# Shaping a nanobody against a Harpellales HPt domain

The target was an HPt domain-containing protein from Harpellales, possibly a single domain of it: MQDSEILDHNIFNQLVEMDDDEHVFLSQLILNYFKHAETTFDKIRYCINTGDLDQLSRLGHSLKGSSASIGLTRMKQACERLQVLGKYKEQVDSNMPDEYLIEAAKIELKATEIEYKRVEEMFIYFFENQ

The starting binder was a 119-residue nanobody, numbered here sequentially along its chain: QVQLVESGGGLVQAGGSLRLSCAASGITFSDALMGWYRQAPGKERELVAGINSSSGKTYYADSVKGRFTISRDNAKNTVYLQMNSLKPEDTAVYYCAAFTAGGAQLFYWGQGTQVTVSS

Folding the sequences together gives this model.
Amino acid sequence: MQDSEILDHNIFNQLVEMDDDEHVFLSQLILNYFKHAETTFDKIRYCINTGDLDQLSRLGHSLKGSSASIGLTRMKQACERLQVLGKYKEQVDSNMPDEYLIEAAKIELKATEIEYKRVEEMFIYFFENQ
Amino acid sequence: QVQLVESGGGLVQAGGSLRLSCAASGITFSDALMGWYRQAPGKERELVAGINSSSGKTYYADSVKGRFTISRDNAKNTVYLQMNSLKPEDTAVYYCAAFTAGGAQLFYWGQGTQVTVSS
């Protein structure tokens, strides 16, 4: 993989070096990541529809951690932006209207799902060429 | 609740040895890829050593190869890091870590244990 911005090869290759030659553990880890990400997107959409900024922040934090752990640099950054939006009133401006933050979260969720599709395609290519 | 509890850290003179232990609970330890990370002041955490669940395949950072040995005891749900020929640059907080394929989270950290190597 040539795009180091999508994937931190140092982090990911450390996992590859510890797995068997058939990548049994790594493939299960990545499938679990896909399930976690897709479930998290559904939960974030629900939080946006109900205005639950606190849960938005917690969900962003959770997927950020999972993304970081396998070297997904752009996913990590995208999830961090969602996390920051959910904490915005607490950490930046307590007078920021919720409607503005919810609209920003909708835009950011779309961007995050686009990055997720790039990640999904990258890993499908990786395992098909093993 | 997942818990990773490190022990065995401390102060040691350069050239000395320490053995770190990490007791794990709340995960399927025999299926987890276990590792040790360290973080020195002002630096990012780095993976120091890792060990596969089934094959026992290991990883070592270049800076510790030949000096550190990772091992695991699945009967005791424990991973170890034997640190020999310690150098002042090994001074850091050492964190036990677990990658899981079937848990609620992909990755778990311990609380860390301080290792200080004096010259």

The target site was mostly helical. The binder's CDR2 lay against target Q14, E17, M18 and loop residue D19, while CDR3 reached across target F25, Q28, L29, N32, Y33, S66, S69 and I70. All structures and binding effects described here were computed, not measured. Each design was built from, and compared with, the best one so far, called the parent.

## The CDR3 and CDR2 contact patches

The first swap, T100->V in CDR3, replaced a threonine that only grazed target L29 and N32. Predicted binding improved greatly, and this design became the parent. The backbone of V100 hydrogen-bonded to target N32, while binder A101 lost its bond to that residue. Because the new bond used the main chain, valine probably helped by settling the loop.

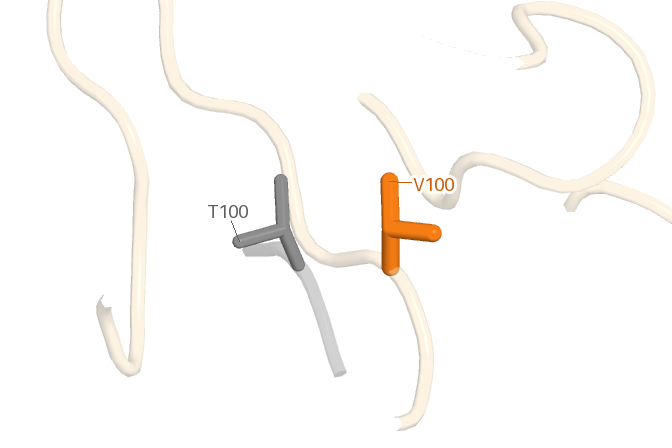
T100->V is shown with the old side chain gray and the new one orange; target residues, blue in close-ups, are too distant to appear here. In every panel, a dashed line is a polar contact in that particular model; some don't hold up in repeat predictions, and the text doesn't count them.

In CDR2, S54->R replaced a serine with no steady target contact. The swap was predicted to leave a poorer binder and was dropped. Arginine found no steady partner either, and contacts shifted elsewhere without clearly explaining the loss.

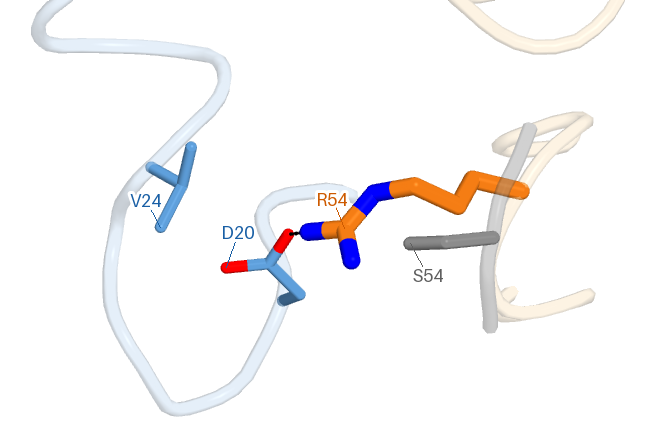
S54->R is shown with target D20 and V24.

F99->V shortened a CDR3 side chain that rested against target F25, Q28, L29 and N32. Computationally, this design bound far less favorably than the parent, and no reliable complex emerged. Valine is hydrophobic too, but probably could not span the surface the ring had covered.

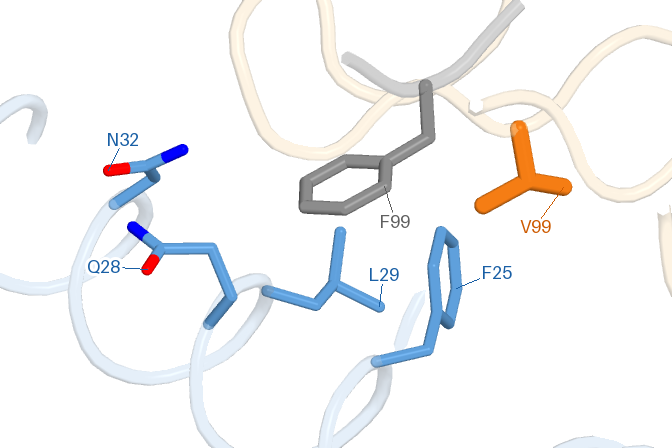
F99->V is shown with target F25, Q28, L29 and N32.

The next design combined N52->R in CDR2 with G103->N in CDR3. N52 had hydrogen-bonded to the backbone of target M18, and G103 had brushed target N32. The pair appeared severely detrimental to predicted binding, leaving the binder's placement uncertain. Either a lost hydrogen bond or a less flexible CDR3 could have been responsible.

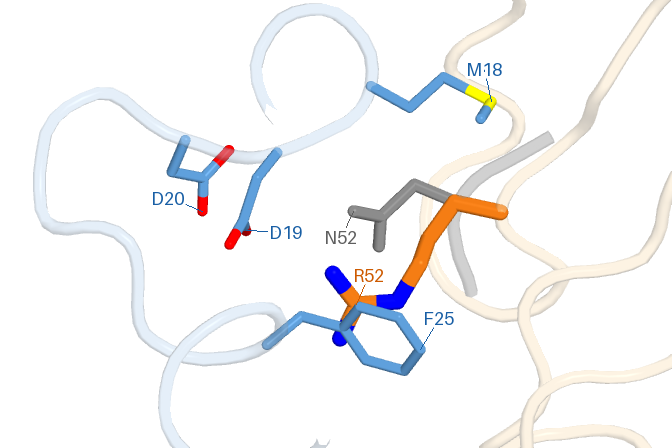
N52->R is shown with target M18, D19, D20 and F25.

F107->T removed a CDR3 ring lying against target L29 and S69. The change seemed to hurt modelled binding, so the parent stood. Threonine hydrogen-bonded to target S69 but lost target L29, suggesting that a polar bond did not repay the lost nonpolar packing.

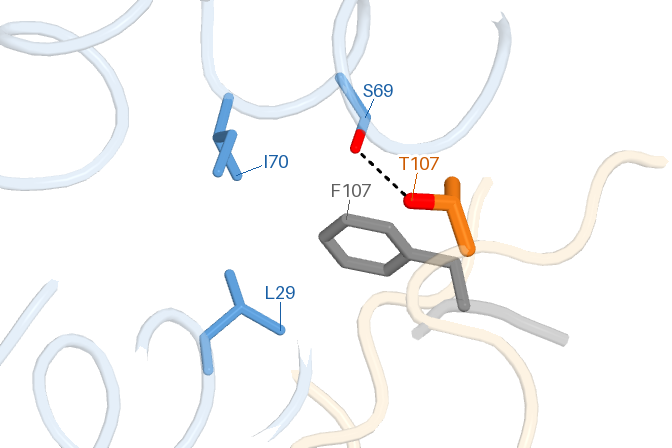
F107->T is shown with target L29, S69 and I70.

## Binder position 106 and the interface rim

S54->R returned alongside L106->P in CDR3. The serine had no steady partner, whereas the leucine touched target L29, N32, Y33 and S66. Predicted binding improved, and both swaps entered the parent. P106 met target N32, Y33, H36 and S66, while R54 only skimmed target D20. Since S54->R alone had scored against the same parent as a predicted loss, proline was the likelier contributor, perhaps by stiffening the loop, although it was never tried alone.

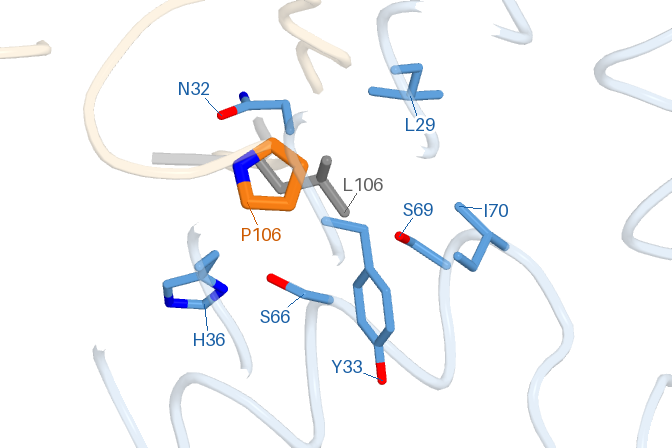
L106->P is shown with target L29, N32, Y33, H36, S66, S69 and I70.

D31->L in CDR1 and S55->T in CDR2 altered residues that lightly touched target F25 and M18, respectively. The pair was predicted to leave binding about unchanged and was not kept. L31 still only grazed target F25, and T55 had no steady contact, so the added nonpolar surface probably went unused.

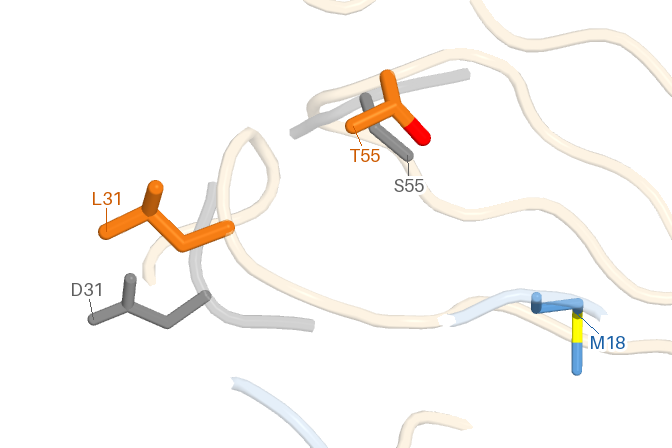
D31->L and S55->T are shown with target M18.

P106->Y replaced the proline nestled among target N32, Y33, H36 and S66. Computationally, this design bound much less favorably than the parent. Tyrosine contacted target L29, S66, S69 and I70 and hydrogen-bonded to target N32, but binder N52 and Y59 lost their hydrogen bonds to the target. The bulky ring apparently shifted the whole binder at CDR2's expense.

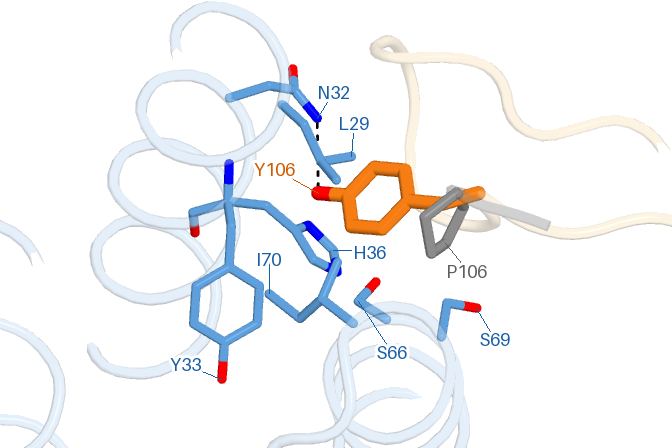
P106->Y is shown with the old binder laid onto the new pose, beside target residues including L29, N32, Y33 and S66.

G103->F put a ring on a CDR3 glycine at the fringe of target N32 and K35. The swap appeared highly detrimental to predicted binding, and no dependable pose was found. Both designs that replaced this glycine failed to dock convincingly, suggesting that the loop needed its small size or backbone freedom.

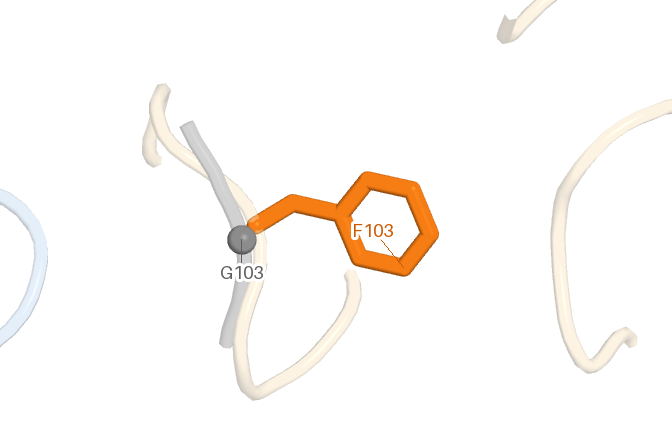
G103->F is shown with no target residue near enough to draw.

## Around target M18 and the CDR3 tip

Y59->R in CDR2 came with Q105->M in CDR3. Y59 had touched target Q14 and M18 and hydrogen-bonded to the former, while Q105 had touched target H36 and bonded through its backbone to target N32. The change seemed to hurt modelled binding badly. R59 left target Q14 and bonded to the backbone of target E17, and M105 kept only target H36. Losses at either position might have mattered.

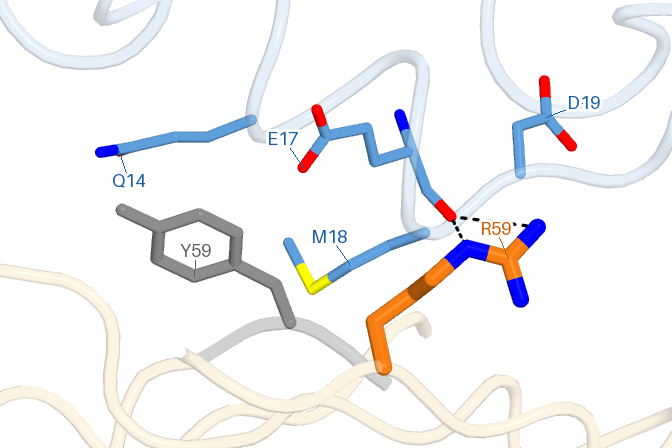
Y59->R is shown with target Q14, E17, M18 and D19.

L33->A trimmed a CDR1 leucine that contacted target M18 and F25. Predicted binding improved, making this the new parent. Alanine retained only target F25, and binder Y59 lost its hydrogen bond to target Q14, but the backbones of binder G102 and G103 gained bonds to target N32. Removing bulk may have let CDR3 seat better.

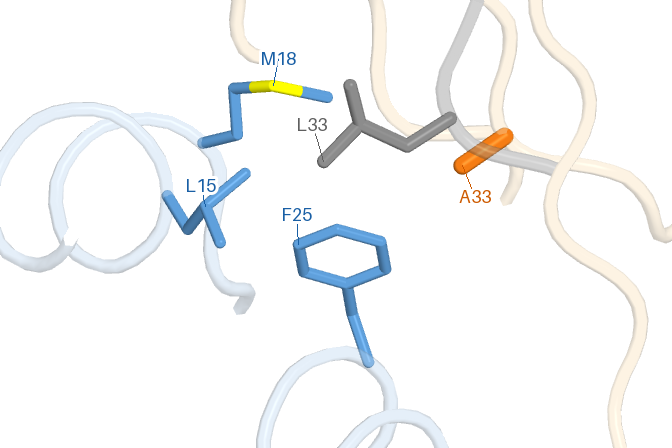
L33->A is shown with target L15, M18 and F25.

Y59->L exchanged the tyrosine now covering target Q14, E17 and M18. It was predicted to leave a poorer binder and was set aside. Leucine reached the same residues, but binder K57 lost a salt bridge to target D21. The broad ring may have supported this edge better than leucine or, earlier, arginine.

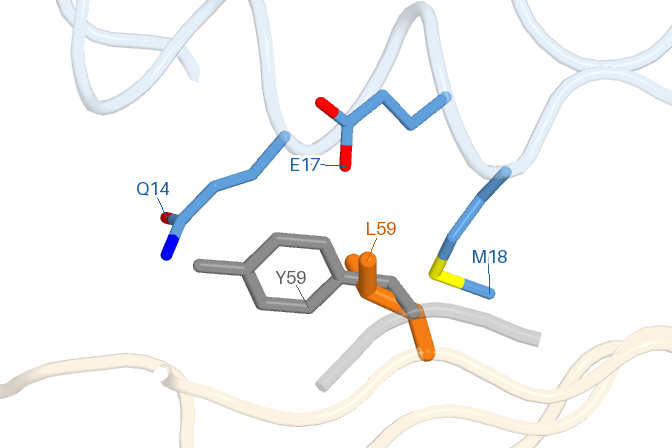
Y59->L is shown with target Q14, E17 and M18.

A101->Q and A104->F enlarged two CDR3 alanines, the first resting against target Q28 and the second skirting target N32, K35 and H36. Computationally, this design bound comparably to the parent, which was retained. F104 lay against target K35, but Q101 only brushed target V24, and binder G102 lost its bond to target N32. Gains and losses may have cancelled.

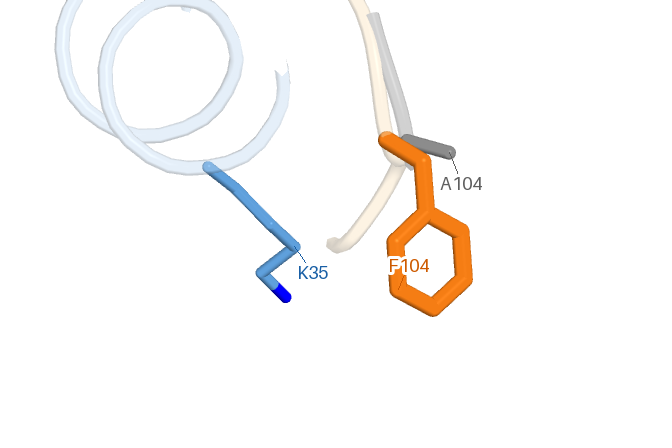
A104->F is shown with target K35.

I51->T altered a CDR2 residue with only marginal contact to target M18. The swap appeared beneficial to predicted binding and was carried forward. Threonine remained just as peripheral, but binder R54 and S55 settled against target D20, and S55 hydrogen-bonded to the backbone of target M18. The effect was probably indirect, a reshaping of CDR2 that outweighed lost contacts with target D21, Q28 and N32.

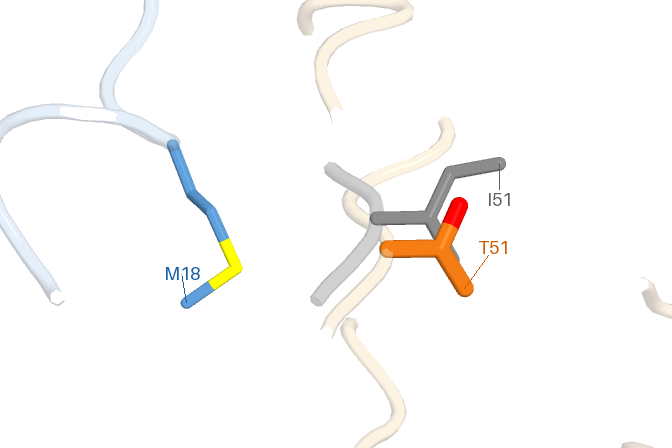
I51->T is shown with target M18.

G50->D in CDR2 was paired with F107->I in CDR3. The glycine had grazed target M18, and the phenylalanine had covered target L29 and S69. The change seemed to hurt modelled binding severely, and no trustworthy complex formed. A charge in a confined spot or the loss of the ring could each explain this.

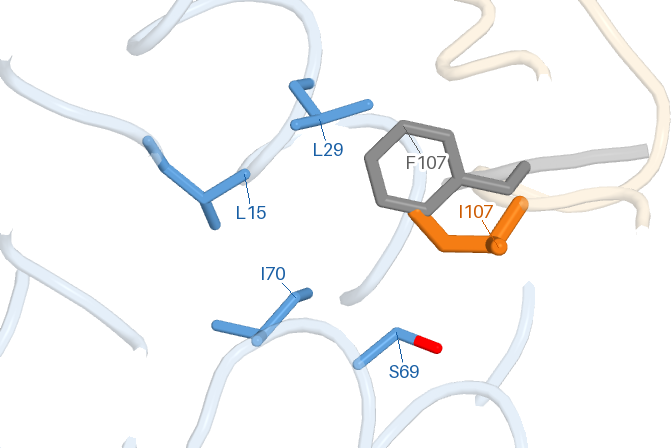
F107->I is shown with target L15, L29, S69 and I70.

## What the target favored

The best design carried L33->A, I51->T, S54->R, T100->V and L106->P. It had a confidently modelled interface and was predicted to bind far better than the start.

Its sequence was: QVQLVESGGGLVQAGGSLRLSCAASGITFSDAAMGWYRQAPGKERELVAGTNSRSGKTYYADSVKGRFTISRDNAKNTVYLQMNSLKPEDTAVYYCAAFVAGGAQPFYWGQGTQVTVSS

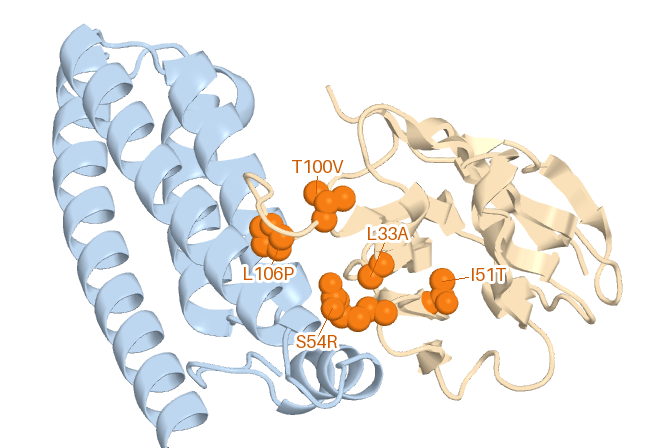
The final complex shows the target in pale blue, the binder in pale orange and the changed side chains as orange spheres.

The predictions favored aromatic rings at three binder positions: F99 over target F25, Q28 and L29, F107 over target L29 and S69, and Y59 beside target Q14, E17 and M18. In CDR3 they favored valine at 100 and glycine at 103, both bonding to target N32 through their backbones, with a compact proline at 106.

They also favored a small side chain at binder position 33 and threonine at 51, with the short polar N52 and S55 bonding to the backbone of target M18. R54 contacted target D20 and V24 in the end, but had no demonstrated benefit of its own.

The predictions argued against shrinking the three rings or putting large ones at binder positions 103 and 106. Charged replacements at 50, 52 and 59 also warranted caution, though each was tried only alongside another swap.